A tryptophan near the N-terminus is the most distinctive residue of this site on tRNA-specific adenosine deaminase. It sits on a helix with a row of leucine and methionine side chains, flanked by the N-terminal tail and a polar loop leading into a strand.

Target sequence: MNRISWDDLFMEMARLMARRSTCLRRQVGAVLVKDNRAVASGYNGPPSGMAHCADLGGCLREKLGVPSGERQELCRALHAEQNAILQLAITGLSGTGATLYVTHYPCFTCAKMLAQLGVRRIVYAEGYPDEFAARFLEETGVEICRYVSS

The starting design, a 92-residue minibinder, met this surface with a β-sheet.

Starting binder: MEVELLQEDEEREQAAARFTAPRGDTILLVLNGPPEELPSGRKRYNAFAVIPTDEGVEPYHFTVEARDLDDALDEVEEVLEELLEEFRRRNR

All structures and binding outcomes here were predicted computationally, and none was measured. In each round a script made substitutions in the baseline, meaning the best binder so far.

## Round 1: N32G+Y45F

N32G+Y45F gave a far better predicted binder and became the baseline. In a binder loop, Asn32 had rested against target Arg37, whereas glycine only grazed that region. Its neighbour Gly33 gained a backbone-to-backbone hydrogen bond with target Asp35, which also engaged binder Arg12 and Gln14. Glycine's flexibility may have let the loops fit together. Binder position 45 made no lasting contact as either residue, although its contribution was not separated out.

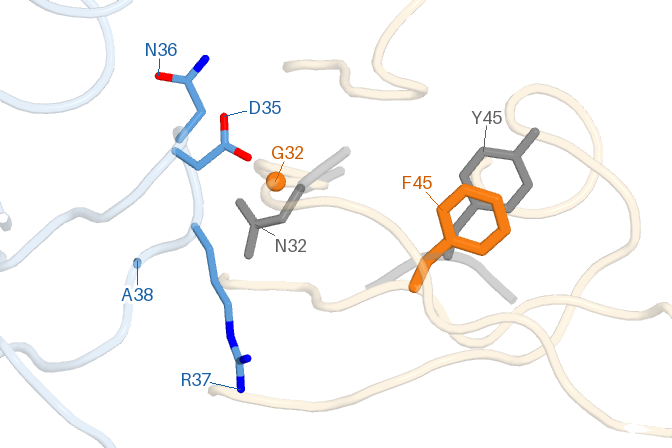
N32G+Y45F near target Asp35, Asn36 and Arg37, with old side chains in gray, new ones in orange and target residues in blue. In every panel, a dashed line is a polar contact in that particular model; the discussion ignores those that don't recur across predictions.

## Round 2: Q7V+P34Y

Predicted binding was much weaker with Q7V+P34Y. On the binder's first strand, Val7 still touched target Trp6 but could not reproduce glutamine's hydrogen bond to the target Ile4 backbone. In the binder loop, Tyr34 lost proline's light contact with target Asp35, and nearby hydrogen bonds rearranged. Proline may have helped shape that loop, though either substitution could have been responsible.

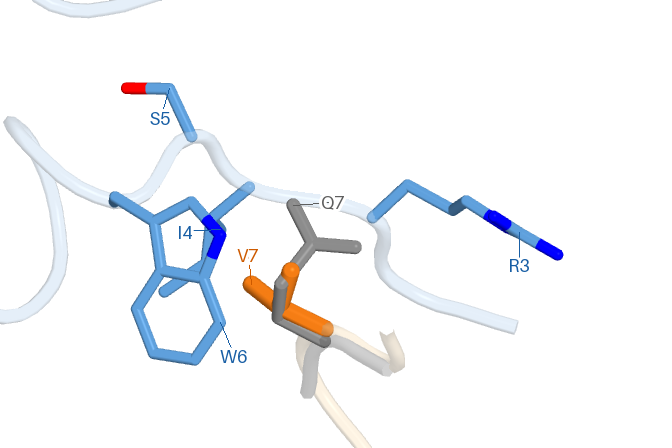
Q7V beside target Arg3, Ile4, Ser5 and Trp6.

## Round 3: Q14K+H61N

The modelled interface deteriorated sharply with Q14K+H61N. On the binder's second strand, Lys14 traded glutamine's hydrogen bonds for a salt bridge to target Asp35, while binder Arg12 lost its own. On the sixth strand, His61 had lain against target Ala38 and Ala40 and hydrogen-bonded to Ser41, Gln87 and the Ala38 backbone. Asn61 scarcely reached Ala38, suggesting that it was too small for this patch.

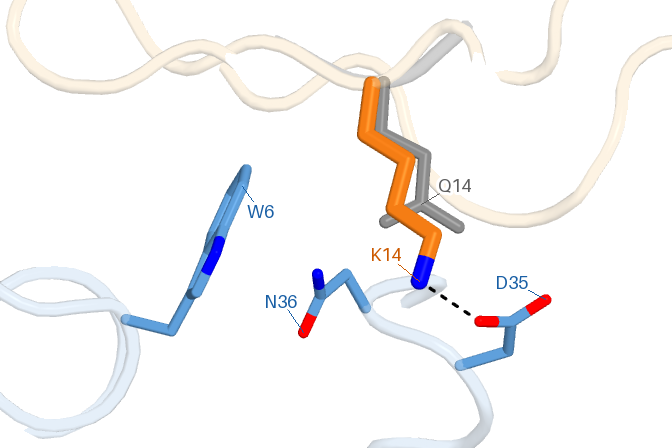
Q14K with target Trp6, Asp35 and Asn36.

## Round 4: A16V+L29Q+P34L+P59N

A16V+L29Q+P34L+P59N was a far poorer predicted binder. In the baseline, binder Ala16 met target Leu9 and binder Pro59 met target Met17, while the other two positions made only glancing contact. The variant could not be placed reliably, so there were no new contacts to interpret. Making two nonpolar strand positions polar may have disturbed the interface or the fold.

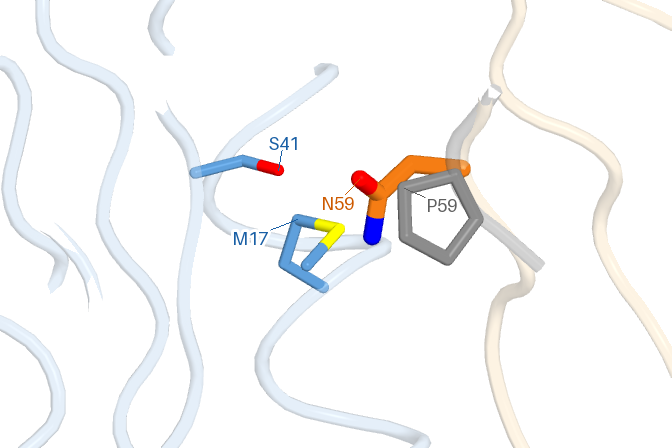
P59N near target Met17 and Ser41, with the variant laid onto the baseline's pose.

## Round 5: E8Y+R12Y+V57F+P59L

The predicted effect of E8Y+R12Y+V57F+P59L was strongly negative. The tyrosines removed the charges through which binder Glu8 and Arg12 had paired with target Arg3 and Asp35. Larger residues also replaced binder Val57, against target Leu16 and Arg20, and binder Pro59, against target Met17. Lost salt bridges and crowding were both plausible causes, but no trustworthy binding arrangement emerged to distinguish them.

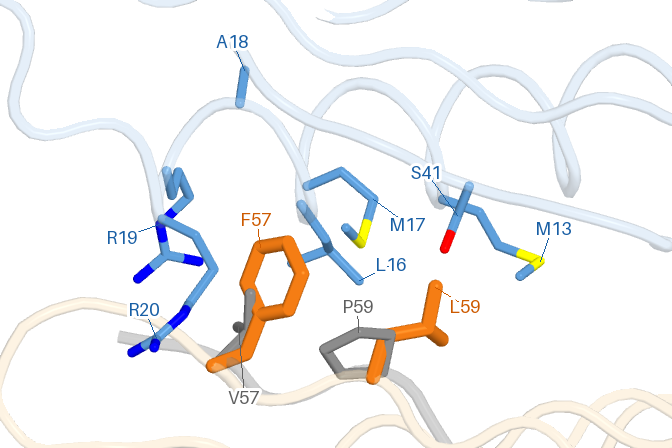
V57F+P59L beside target Leu16, Met17 and Arg20.

## Round 6: Q7H+E8V+L29A+P52V

Predicted affinity was higher with Q7H+E8V+L29A+P52V, and all four were carried into the new baseline. Binder His7 kept the hydrogen bond to target Ile4 and added others to Asn2 and Trp6. Binder Val8 gave up the salt bridge to target Arg3, which binder Glu4 took over, and its backbone bonded to target Asn2.

On the binder's fifth strand, Val52 reached target Leu16 as proline had not, extending the hydrophobic contact. Binder Ala29, like leucine before it, only brushed target Met13. No single substitution could be credited with the gain.

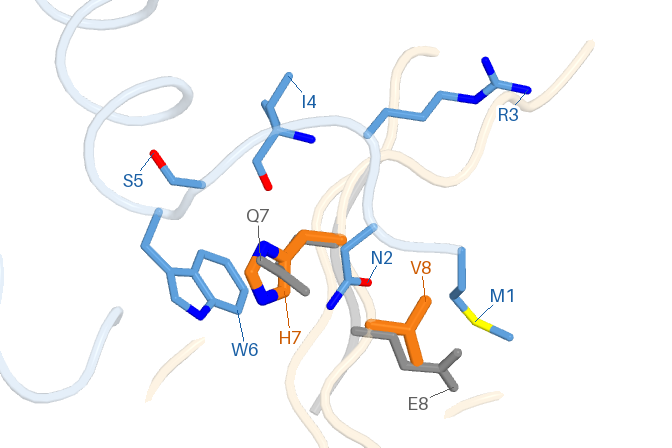
Q7H+E8V along the target's N-terminal residues, Met1 to Trp6.

## Round 7: L6I+G33D

L6I+G33D made predicted binding far weaker. Binder Leu6 had paired its backbone with target Arg3 and Ile4, but isoleucine retained only faint contact, perhaps because branching close to the backbone hindered that pairing. Binder Asp33 kept the backbone bond to target Asp35 and gained a salt bridge to Arg37. It also put a negative charge next to Asp35, a possible source of repulsion.

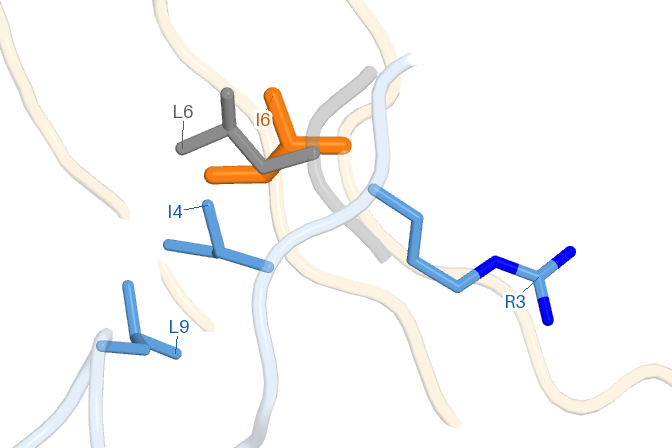
L6I with target Arg3, Ile4 and Leu9.

## Round 8: H7Q+A29L+V50I+H61F

With H7Q+A29L+V50I+H61F, predicted affinity was about the same, and the baseline stayed. Binder Phe61 lost histidine's hydrogen bonds but covered target Ala38, Val39 and Ala40, so a ring may suffice there. Binder Ile50 added target Met13 and Met17 to valine's Leu16 contact. The binder's Gln7 held the target tail less extensively, and its Leu29 remained peripheral. Gains and losses might have cancelled.

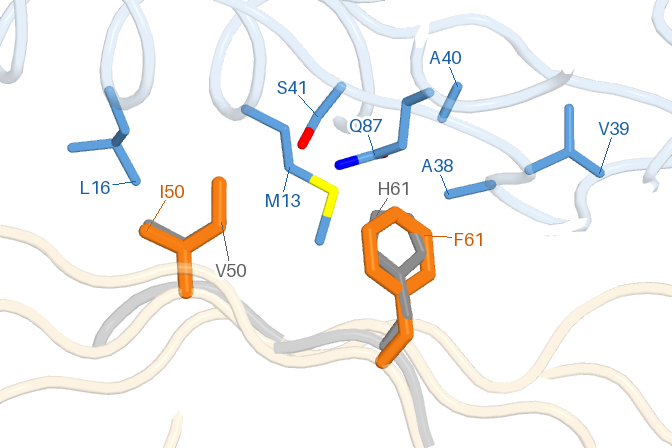
H61F+V50I with target Met13, Leu16, Ala38 to Ser41, and Gln87.

## Round 9: Q14R+L28W+G33L+N46S

A much poorer predicted binder came from Q14R+L28W+G33L+N46S. On the binder's third strand, Leu28 had fitted among target Leu9, Glu12, Met13 and Leu16, and the bulkier tryptophan lost Met13. Binder Arg14 and Leu33 no longer hydrogen-bonded to target Asp35, and the shorter Ser46 lost asparagine's bond to target Arg37. With both helix and loop contacts disturbed, the cause could not be localized.

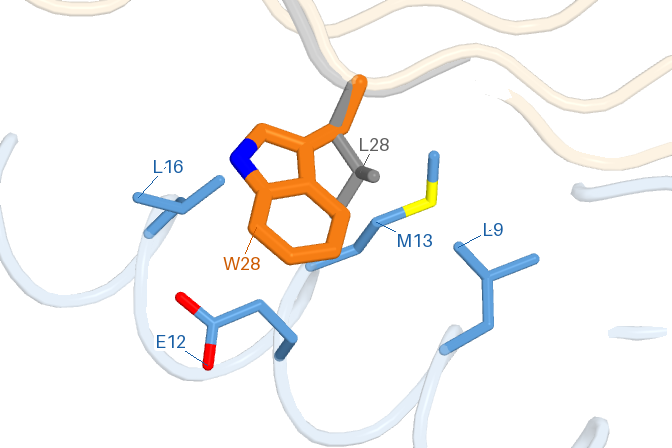
L28W among target Leu9, Glu12, Met13 and Leu16.

## Round 10: Q14H+A29W

Q14H+A29W left predicted binding essentially unchanged and was not kept. Binder His14 preserved glutamine's contact with target Trp6 and its hydrogen bond to Asn36, though not those to Asp35. Even as tryptophan, binder position 29 hardly met target Met13, which may explain why so large a change was tolerated.

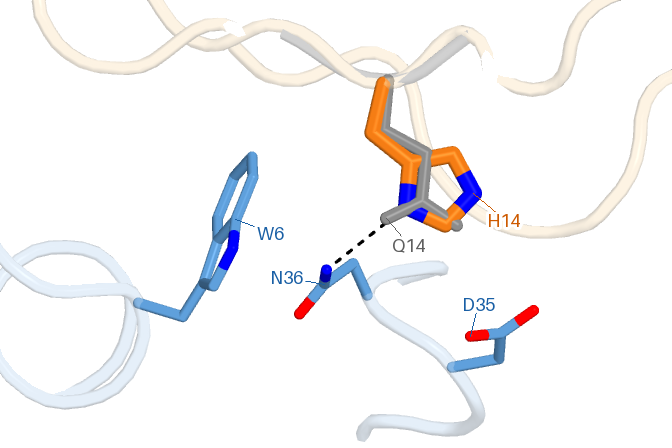
Q14H next to target Trp6, Asp35 and Asn36.

## Round 11: N46P+E58H

The predicted effect of N46P+E58H was roughly neutral, so the baseline held. Binder Pro46 still leaned on target Arg37 without asparagine's hydrogen bond, and binder His58 lost glutamate's salt bridge to target Arg20. Neither polar interaction appeared essential, although renewed contact between binder Val50 and target Met13 could have compensated.

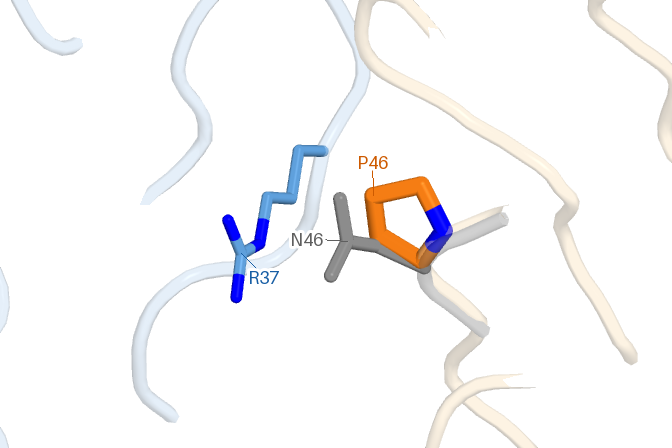
N46P beside target Arg37.

## Round 12: H7Q+Q14M+G32N+G33E

Predicted affinity was far lower for H7Q+Q14M+G32N+G33E. With both binder loop glycines replaced, Asn32 pressed against target Asn36 and Arg37, and Glu33 formed a salt bridge to Arg37, but the backbone bond to target Asp35 disappeared. Binder Met14 lacked glutamine's hydrogen bonds to that loop, and binder Gln7 lost those to target Asn2 and Trp6. A poorer fit between the loops was one likely contributor.

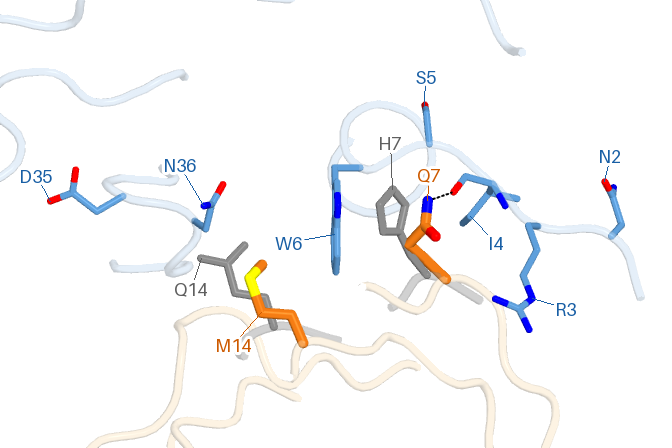
H7Q+Q14M with target Asn2 to Trp6, Asp35 and Asn36.

## Round 13: H7Q+Q14R

H7Q+Q14R was about as good a predicted binder as the baseline, which it did not replace. Binder Gln7 again kept its bond to target Ile4 while other tail contacts fell away. Binder Arg14 stayed on target Trp6 and swapped glutamine's hydrogen bonds for a salt bridge to Asp35. This suggested that the extra tail contacts were dispensable, and that the losses in rounds 9 and 12 depended on other substitutions.

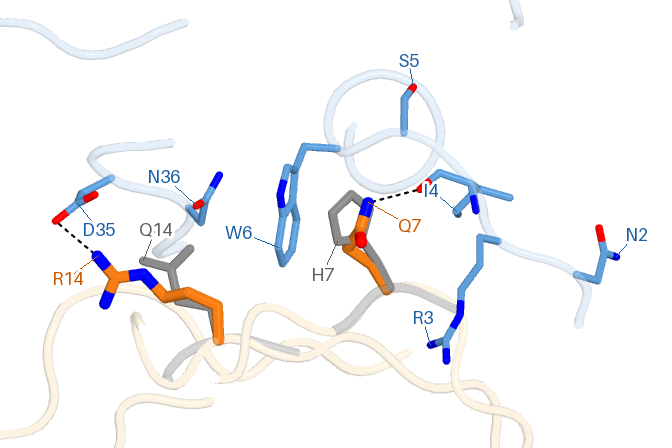
H7Q+Q14R near target Asn2, Ile4, Trp6, Asp35 and Asn36.

## Round 14: H7L+Q14E

Predicted binding held roughly steady with H7L+Q14E, and the baseline was retained. Binder Leu7 replaced histidine's hydrogen bonds with broader packing that included target Ile4, Trp6 and Leu9. Binder Glu14 kept the contact with target Trp6 and the bond to Asn36, but not those to Asp35. Either charge had now been tolerated at position 14, so charge there seemed secondary.

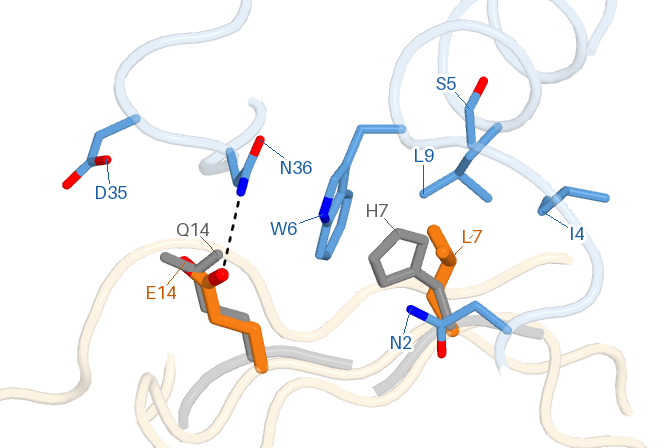
H7L+Q14E with target Ile4, Trp6, Leu9, Asp35 and Asn36.

## Round 15: E4L+G32Q

With E4L+G32Q, the modelled interface deteriorated. Binder Leu4 still touched target Arg3 but could not form a salt bridge. Unlike glycine, binder Gln32 bonded to the target Ala38 backbone, yet neighbouring Gly33 lost its bond to target Asp35. Because the Arg3 bridge had vanished without evident cost in round 13, the loop substitution was the likelier cause.

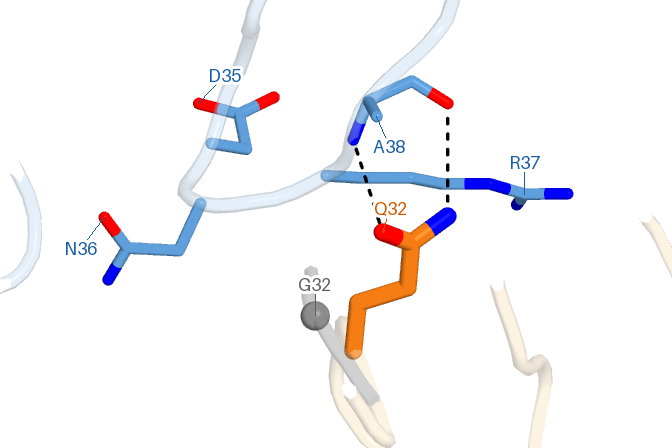
G32Q beside target Asp35, Asn36, Arg37 and Ala38.

## Round 16: L28R+G33H

L28R+G33H had a large negative predicted effect. Binder Arg28 formed a salt bridge to target Glu12, but binder Arg18 lost that same partner, and leucine's contact with target Leu16 was gone. Binder His33 lost glycine's backbone bond to target Asp35 and only skimmed Arg37. A charge in a hydrophobic patch and a bulky loop residue could each have contributed.

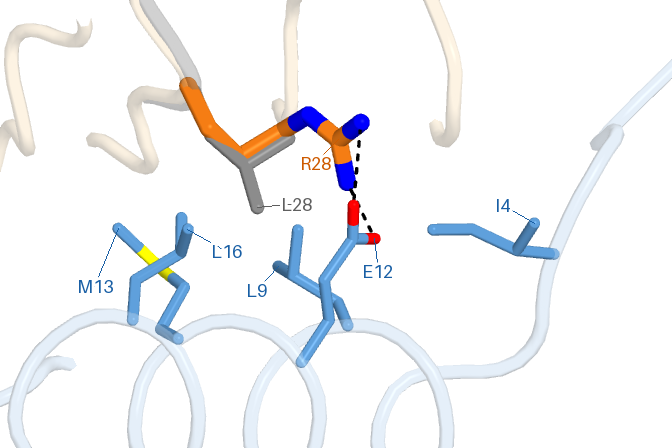
L28R among target Leu9, Glu12, Met13 and Leu16.

## The resulting design

The best design was the round 6 baseline, a far better predicted binder than the start. It carried Q7H+E8V+L29A+N32G+Y45F+P52V.

Final binder: MEVELLHVDEEREQAAARFTAPRGDTILAVLGGPPEELPSGRKRFNAFAVIVTDEGVEPYHFTVEARDLDDALDEVEEVLEELLEEFRRRNR

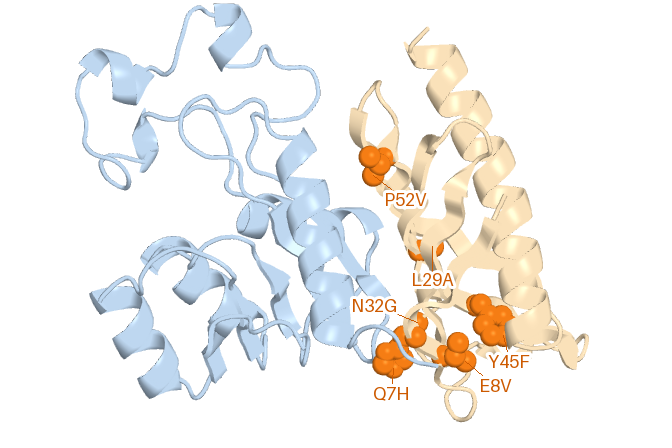
The final complex, with the target in pale blue, the binder in pale orange and side chains that differ from the start as orange spheres.

The predictions favored a hydrophobic sheet face against the target helix. Binder Ala16, Leu28, Val30, Phe48, Val50, Val52, Val57 and Pro59 together covered target Trp6, Leu9, Phe10, Met13, Leu16 and Met17. At the edges, the preferred designs had binder Leu6 along the target tail, Arg12 near target Asp35, and histidine or phenylalanine at binder position 61 against target Ala38 and Ala40.

They also favored the binder's Gly32, Gly33 and Pro34 loop, whose backbone bonded to target Asp35. Every variant replacing one of these had weaker predicted binding, though always alongside other substitutions. There was more freedom beside target Trp6, where binder position 7 accepted histidine, glutamine or leucine, and position 14 accepted glutamine, histidine, arginine or glutamate.

With the same caution about combined substitutions, the predictions argued against side chains at binder positions 32 and 33, β-branching at 6 or 7, bulk or charge at 28, replacing Pro59, and a small polar residue at 61. New salt bridges to target Arg37 or Glu12 did not rescue predicted binding in designs that had given up the glycine loop.